# Nanobody variants against the cytochrome b6-f iron-sulfur subunit

Target sequence: MIKNRILATKELKLNCNQGKVIRYQGRLVAIYKDSQKRYFYFSPYCPHLKCVIEFNEKDQTWNCPCHGSIFDCYGHLVSGPSTKPLKRY

Starting nanobody: ELQLVESGGGLVQAGGSLTVSCAASGFTFSDYLMGWSRQAPGKERELVAGIFPGGVTYYADTVKGRFTISRDNAKNTLYLQMNSLKPEDTAMYYCARLQPDAPDSFIADYWGQGTQVTVSG

This is the structural model for those sequences.
Amino acid sequence: MIKNRILATKELKLNCNQGKVIRYQGRLVAIYKDSQKRYFYFSPYCPHLKCVIEFNEKDQTWNCPCHGSIFDCYGHLVSGPSTKPLKRY
Amino acid sequence: ELQLVESGGGLVQAGGSLTVSCAASGFTFSDYLMGWSRQAPGKERELVAGIFPGGVTYYADTVKGRFTISRDNAKNTLYLQMNSLKPEDTAMYYCARLQPDAPDSFIADYWGQGTQVTVSG
């Protein structure tokens, strides 16, 4: 039996309680790493008018810079004008 | 103990179809981005398909339209349906657990021993 394992210990670029919009094979992905080191993946396009969201580390929210929609770190809608949560990937 | 065990490989004629499977254990399968990589003799391992926990998929251009990745989170199983197989698809196919790697790549932090797919003709 042959085990193949790659350890990426020093290549981890996302700290706990941090979110980023990254590119994954030509697709933008909003990614959040929680305090338990779990990864959550979202579409970074605000459901309102598709502006790319940004993560606010102090508030632990995803903020749409175009019209001010706010989503919590797990993608749930906090305030509009969006009427839908972030799409989970 | 974390394990990924691939199965379903074999010999198939060009133009044919084959499904390979990966049984996962030792971790919460439904939380992870998973993928299939392959390695042909003398070539580097390449990621050919990936699937997010929520079901959104990615494919390398060389397999897009022919391969379908899927997952059954209740059974801790990852699948790759391969259609319209070509001799250049001949490779060892590896199930991979993936993590994000900044800024524009994902990296496997674990994979199994692989299952051989050989396409003749």

The target was the cytochrome b6-f complex iron-sulfur subunit from Erysipelotrichales, or possibly one domain of it, and the binder was a 121-residue nanobody (VHH). Residues are numbered sequentially along each chain, not by an antibody scheme. All structures and binding changes were predicted by computation, and none was confirmed by measurement.

The site centred on the target's strand residues Tyr24, Val29, Ile31, Tyr39 and Tyr41, with Tyr89 on a loop. The starting binder met this aromatic and aliphatic surface with CDR2 (Phe52, Pro53, Gly54, Val56 and Tyr58) and CDR3 (Pro100 and Phe106). Its Asp104 lay against target Arg23, and its framework Trp111 against target Asn4.

## Round 1: Ala108Gln

Once Ala108Gln was introduced, the predicted interaction with the target weakened, and the starting design was kept. This CDR3 alanine had only grazed target Ile6. A longer, polar side chain may have suited that hydrophobic neighbour poorly, but the variant could not be placed reliably.

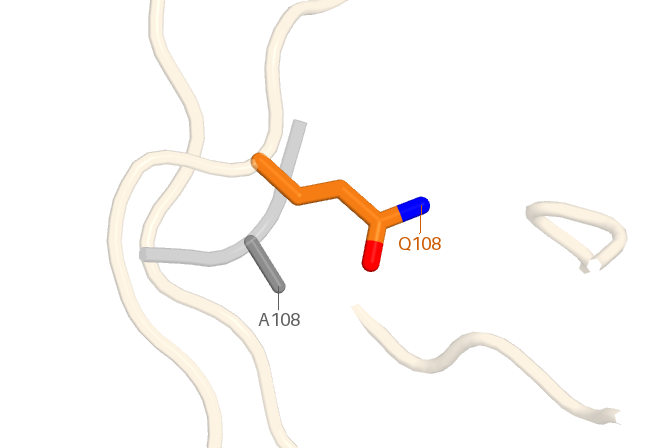
Ala108Gln, with the old side chain in gray and the new one in orange; target residues, blue in close-ups, were too distant to be drawn here. In every panel, a dashed line is a polar contact in that particular model; the text counts only contacts that most of the models share.

## Round 2: Ala102Gly

For the Ala102Gly variant, the computed strength of binding shrank. Ala102, in CDR3, had made marginal contact with target Glu11. No trustworthy structure emerged for the variant, although glycine's extra backbone freedom could have loosened the loop.

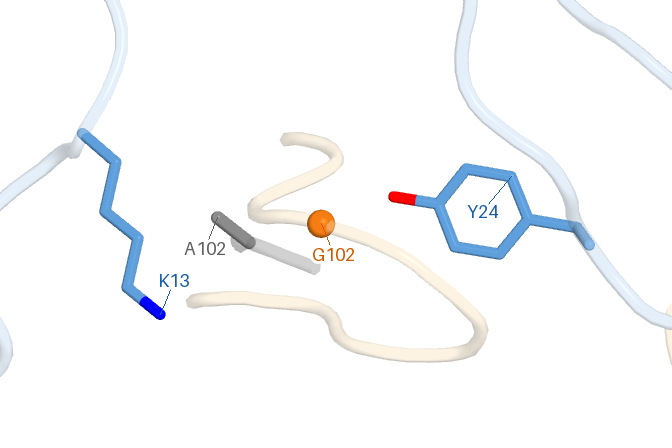
Ala102Gly with target Lys13 and Tyr24.

## Round 3: Pro100Tyr

The Pro100Tyr variant's affinity was estimated to be lower than that of the best design so far. Pro100 in CDR3 had rested against target Ile31 and Tyr39, whereas the tyrosine's placement was uncertain. Proline offers a compact nonpolar ring and a restrained backbone, and losing either may have mattered.

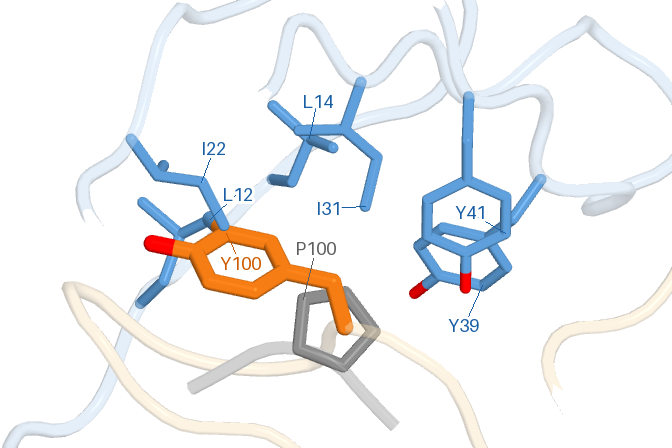
Pro100Tyr among target residues including Ile22, Ile31, Tyr39 and Tyr41.

## Round 4: Val56Ile + Tyr110Ala

With Val56Ile + Tyr110Ala, recognition of the target was expected to deteriorate. Val56 in CDR2 had leaned on target Tyr89, while Tyr110 in CDR3 had no lasting target contact. The variant gave no dependable model of the complex, and the loss could not be assigned to either mutation.

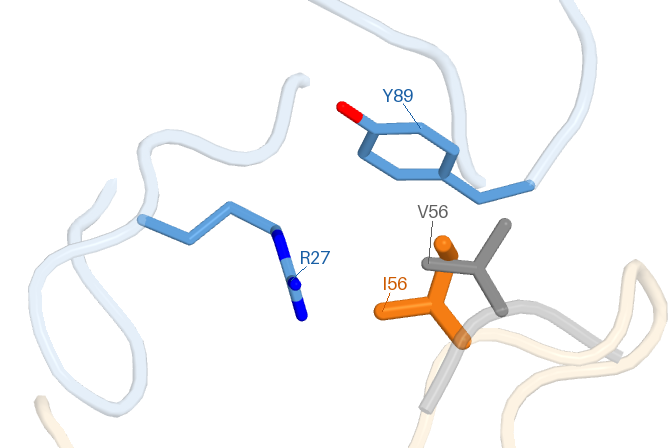
Val56Ile with target Arg27 and Tyr89.

## Round 5: Asp109Asn

The Asp109Asn variant was predicted to bind less avidly than the best design so far. The mutation removed a charge from CDR3 while nearly preserving shape. Asp109 had no regular partner on the target and the variant's binding mode was unresolved, so contacts did not explain the result.

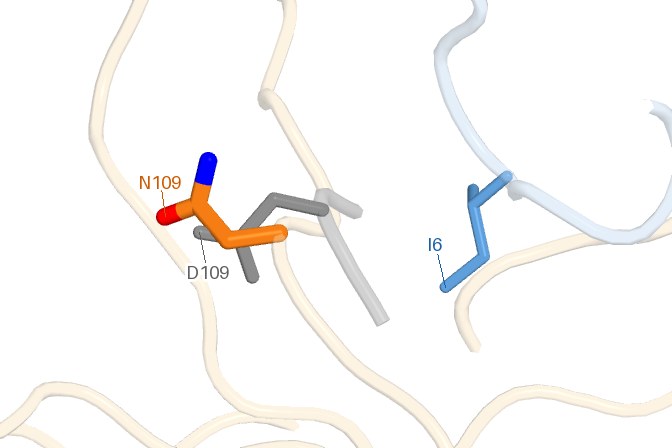
Asp109Asn with target Ile6.

## Round 6: Asp109Gly

Once Asp109Gly was introduced, the modelled interaction weakened, again without a reliable structure. Since both a similar amide and glycine fell short, the carboxylate may have helped to organise the binder's own loop.

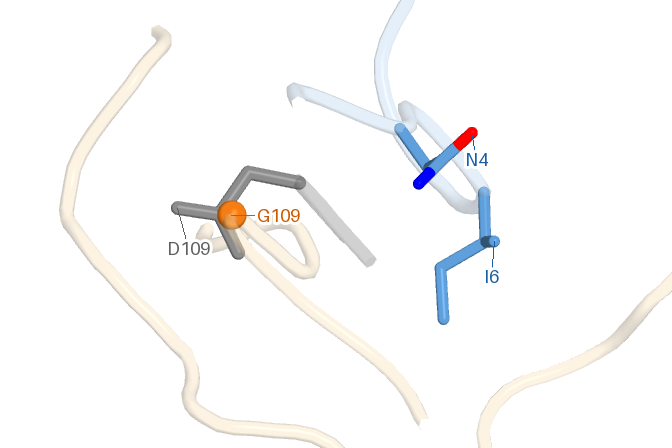
Asp109Gly with target Asn4 and Ile6.

## Round 7: Gln99Met + Ile107Val

For the Gln99Met + Ile107Val variant, the predicted strength of binding grew, and both CDR3 mutations were carried forward. Gln99 had only brushed target Tyr39, whereas Met99 packed against it. Ile107 had lightly touched target Ile6, and Val107 kept no consistent contact. Binder Phe106 also gained contact with target Ile31. Methionine's flexible, nonpolar side chain suits an aromatic ring, which offered a plausible explanation, but neither mutation was tried alone.

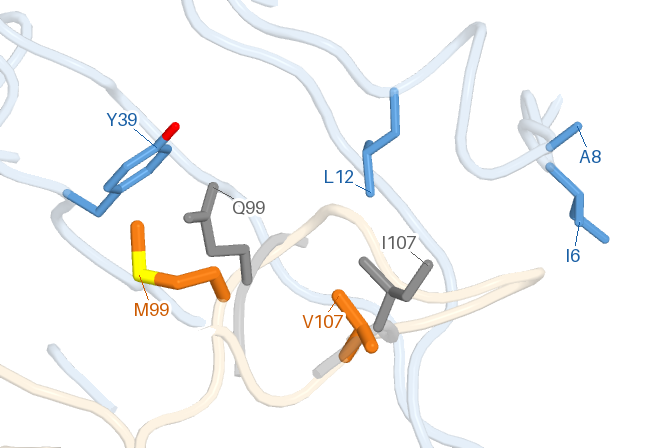
Gln99Met + Ile107Val with target Ile6, Ala8, Leu12 and Tyr39.

## Round 8: Pro100Trp

The Pro100Trp variant's affinity was estimated to be far lower than that of the best design so far. The proline had nestled against target Leu12, Ile31 and Tyr39, and the tryptophan could not be positioned with confidence. As with tyrosine, added bulk or lost backbone restraint may have spoiled the fit.

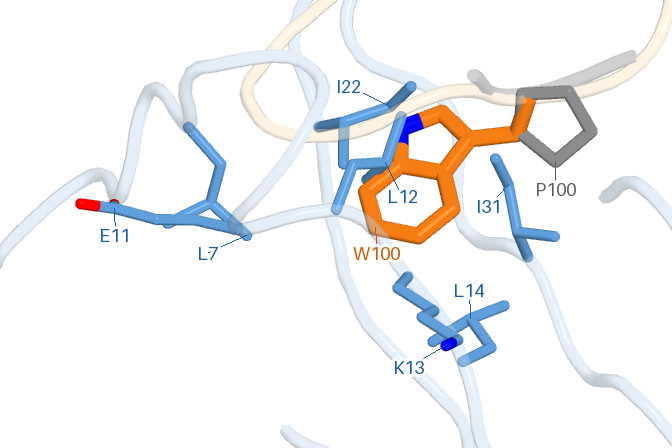
Pro100Trp laid onto the earlier design's pose, with target residues including Leu12, Ile22 and Ile31.

## Round 9: Phe52Trp + Tyr58Ile

With Phe52Trp + Tyr58Ile, recognition was expected to deteriorate sharply. In CDR2, Phe52 had sat against target Val29, Tyr41 and Tyr89. Binder Tyr58 had contacted target Tyr24 and Gln25, with a hydrogen bond to the former. Enlarging one ring and removing the other may have disrupted this packing, but the new arrangement was uncertain and the two effects could not be separated.

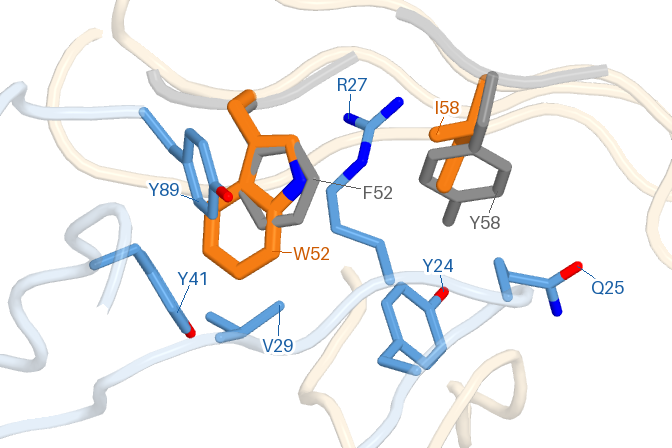
Phe52Trp + Tyr58Ile laid onto the earlier design's pose, with target residues including Tyr24, Gln25, Val29, Tyr41 and Tyr89.

## Round 10: Pro103Ser

The Pro103Ser variant was predicted to bind more avidly than the best design so far, and replaced it. Pro103 in CDR3 had made no sustained contact, and the serine only skimmed target Met1. However, the binder shifted on the target, and its Asp104 gained a salt bridge with target Lys20 and packing with target Ile22. The benefit was probably indirect: removing the proline may have let the loop bring the neighbouring carboxylate to the lysine.

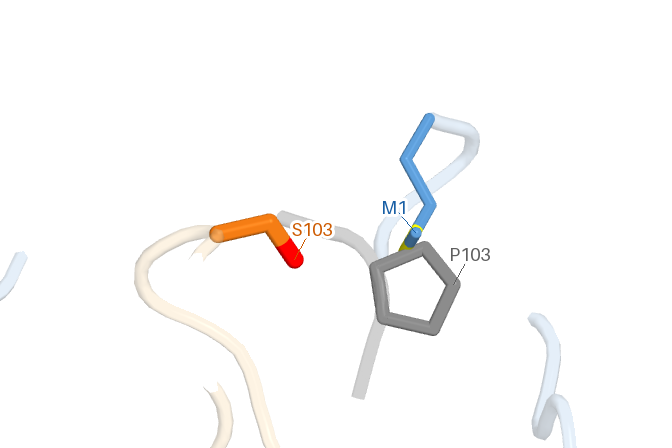
Pro103Ser with target Met1, the old binder laid onto the new pose.

## Round 11: Tyr58Phe + Asp104Gly

Once Tyr58Phe + Asp104Gly was introduced, the computed interaction remained about the same, and the pair was not adopted. Phe58 kept the contact with target Tyr24 but not Gln25. Gly104 lost the salt bridge to target Lys20 and only grazed target Ile22, Arg23 and Tyr24. Binder Trp111 gained a backbone hydrogen bond with target Asn4. Taken alone, this round could not distinguish two neutral mutations from two that cancelled.

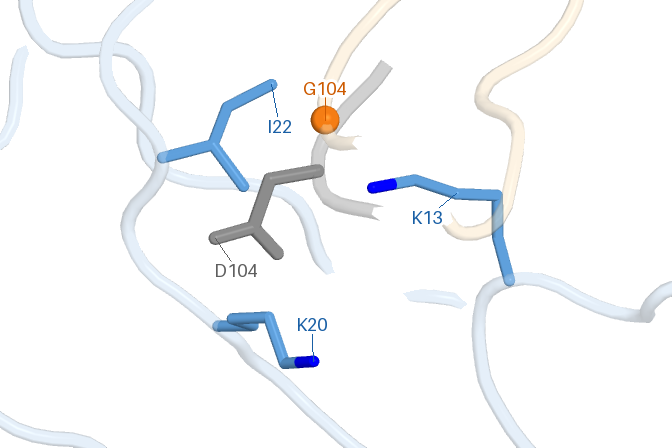
Asp104Gly with target Lys13, Lys20 and Ile22.

## Round 12: Pro100Leu

For the Pro100Leu variant, the predicted strength of binding shrank. Where proline had touched target Ile31 and Tyr39, leucine reached target Ile22, Tyr24, Val29, Ile31 and Tyr41, with a backbone hydrogen bond to Tyr41. The binder moved, and its Asp101 met target Leu12 and hydrogen-bonded to the backbone of target Lys13 and Leu14.

In exchange, binder Phe52 left target Val29, and binder Asp104 lost its hold on target Lys20 and Ile22. The new contacts apparently did not make up for those they displaced.

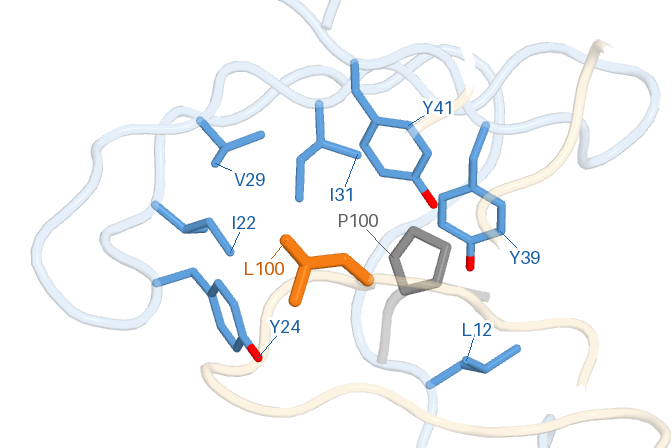
Pro100Leu with target residues including Ile22, Tyr24, Val29, Ile31 and Tyr41.

## Round 13: Asp104Gly

The Asp104Gly variant's affinity was estimated to be far lower than that of the best design so far. The salt bridge to target Lys20 and the packing on target Ile22 again gave way to glancing contacts. Binder Leu33 also left target Tyr41, although binder Tyr58 gained a hydrogen bond to target Gln25. This suggested that the aspartate mattered, and that Tyr58Phe had offset its loss in round 11.

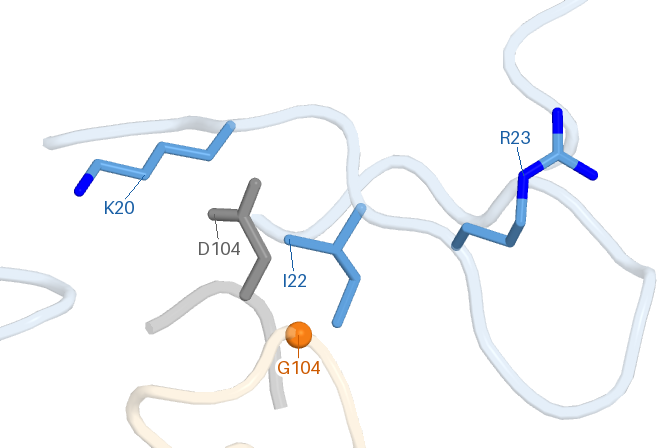
Asp104Gly with target Lys20, Ile22 and Arg23.

## Round 14: Ala102Asp

With Ala102Asp, recognition was expected to continue essentially unaltered, and the alanine was kept. Both side chains lay against target Lys13, but the added negative charge formed no salt bridge there. Binder Glu1 gained packing and a salt bridge with target Lys3, to no evident net benefit. Exposed charge pairs often contribute little because water competes for them.

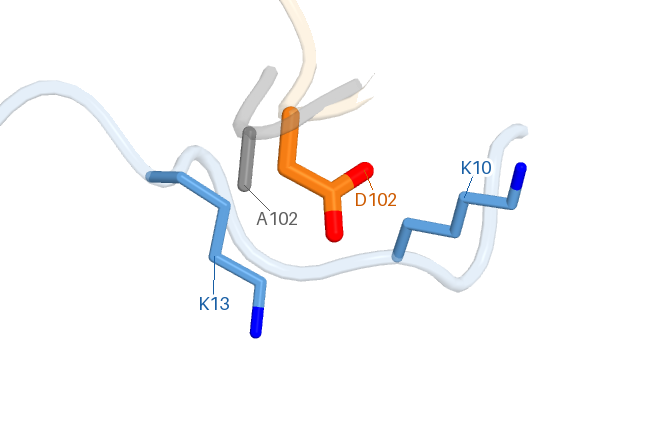
Ala102Asp with target Lys10 and Lys13.

## Round 15: Leu98Phe + Asp104Phe

The Leu98Phe + Asp104Phe variant was predicted to bind much less avidly than the best design so far. In CDR3, Leu98 had brushed target Tyr41, while Phe98 found no stable partner. Phe104 traded the salt bridge for packing against target Leu12, Lys20 and Ile22 and a backbone hydrogen bond with target Arg23.

The binder repositioned: its Leu33 moved from target Tyr41 to Tyr24, its Phe52 also reached Tyr24, and its Leu47 met target Gln25. Losing the charge pair was a plausible cause, consistent with round 13, but Leu98Phe may have contributed.

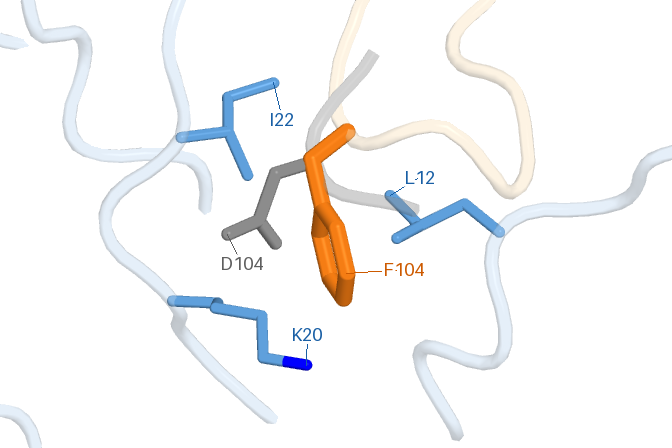
Asp104Phe with target Leu12, Lys20 and Ile22.

## Round 16: Tyr58Met + Pro100Val

Once Tyr58Met + Pro100Val was introduced, the modelled interaction weakened greatly. Met58 retained target Tyr24 but lost Gln25, and Val100 retained target Ile31 while exchanging Tyr39 for Ile22. The binder shifted, and its Phe106 came away from target Tyr41. The result resembled the other replacements of Pro100, though losing the aromatic ring at binder position 58 could also have been costly.

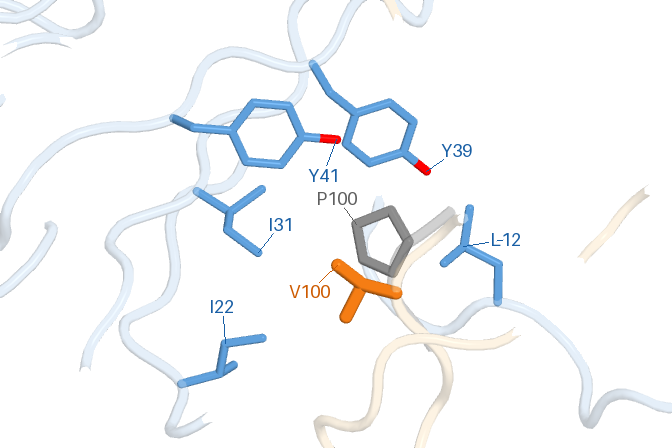
Pro100Val with target Leu12, Ile22, Ile31, Tyr39 and Tyr41.

## Round 17: Tyr58Phe

For the Tyr58Phe variant, the computed strength of binding grew, and the mutation was kept. Without its hydroxyl, the ring stayed on target Tyr24 and no longer reached target Gln25, while binder Phe106 lost contact with target Ile22. These contacts did not explain the gain. Phenylalanine may have been easier to bury, and the result agreed with the compensation inferred for round 11.

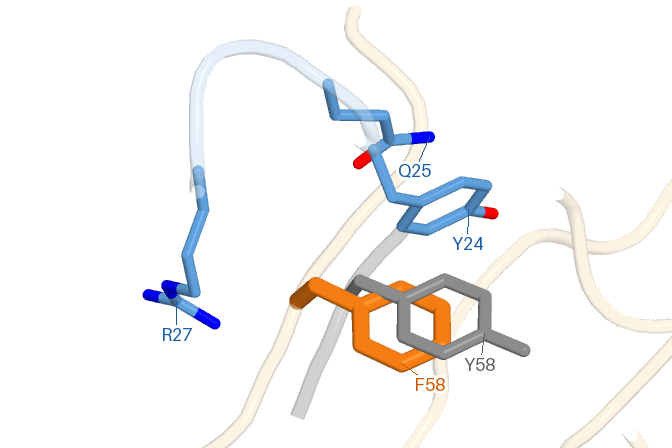
Tyr58Phe with target Tyr24, Gln25 and Arg27.

## Tyr58Phe + Gln99Met + Pro103Ser + Ile107Val

Best design overall: ELQLVESGGGLVQAGGSLTVSCAASGFTFSDYLMGWSRQAPGKERELVAGIFPGGVTFYADTVKGRFTISRDNAKNTLYLQMNSLKPEDTAMYYCARLMPDASDSFVADYWGQGTQVTVSG

This design was predicted to bind far better than the starting nanobody, with moderate confidence in the modelled interface.

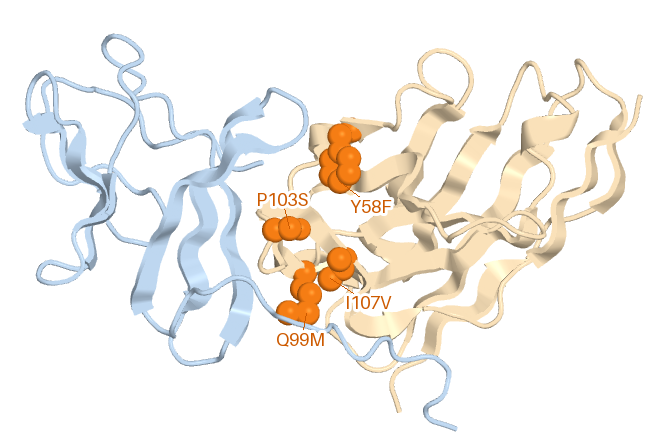
The final complex, with the target in pale blue, the binder in pale orange and the side chains changed from the start as orange spheres.

## What this target wants from a binder

The predictions favored nonpolar packing on the target's strands. In CDR2, this meant Phe52 against target Val29, Tyr41 and Tyr89, and a ring without a hydroxyl at position 58 against target Tyr24. Binder Gly54 and Trp111 added backbone hydrogen bonds to target Tyr89 and Asn4, respectively.

In CDR3, they favored a compact proline at 100 against target Ile31, Tyr39 and Tyr41, serine over proline at 103, and aspartate at 104 to pair with target Lys20. Binder Phe106 spanned target Tyr24, Ile31 and Tyr41. Binder Met99 covered target Tyr39, though it was assessed only together with Ile107Val.

The predictions argued against larger side chains at binder position 100, glycine at 102, and removing the acid at 104 or 109. The pairs Phe52Trp + Tyr58Ile and Val56Ile + Tyr110Ala were also disfavored. Extra hydrophobic contact did not pay when it came at the expense of the salt bridge to target Lys20.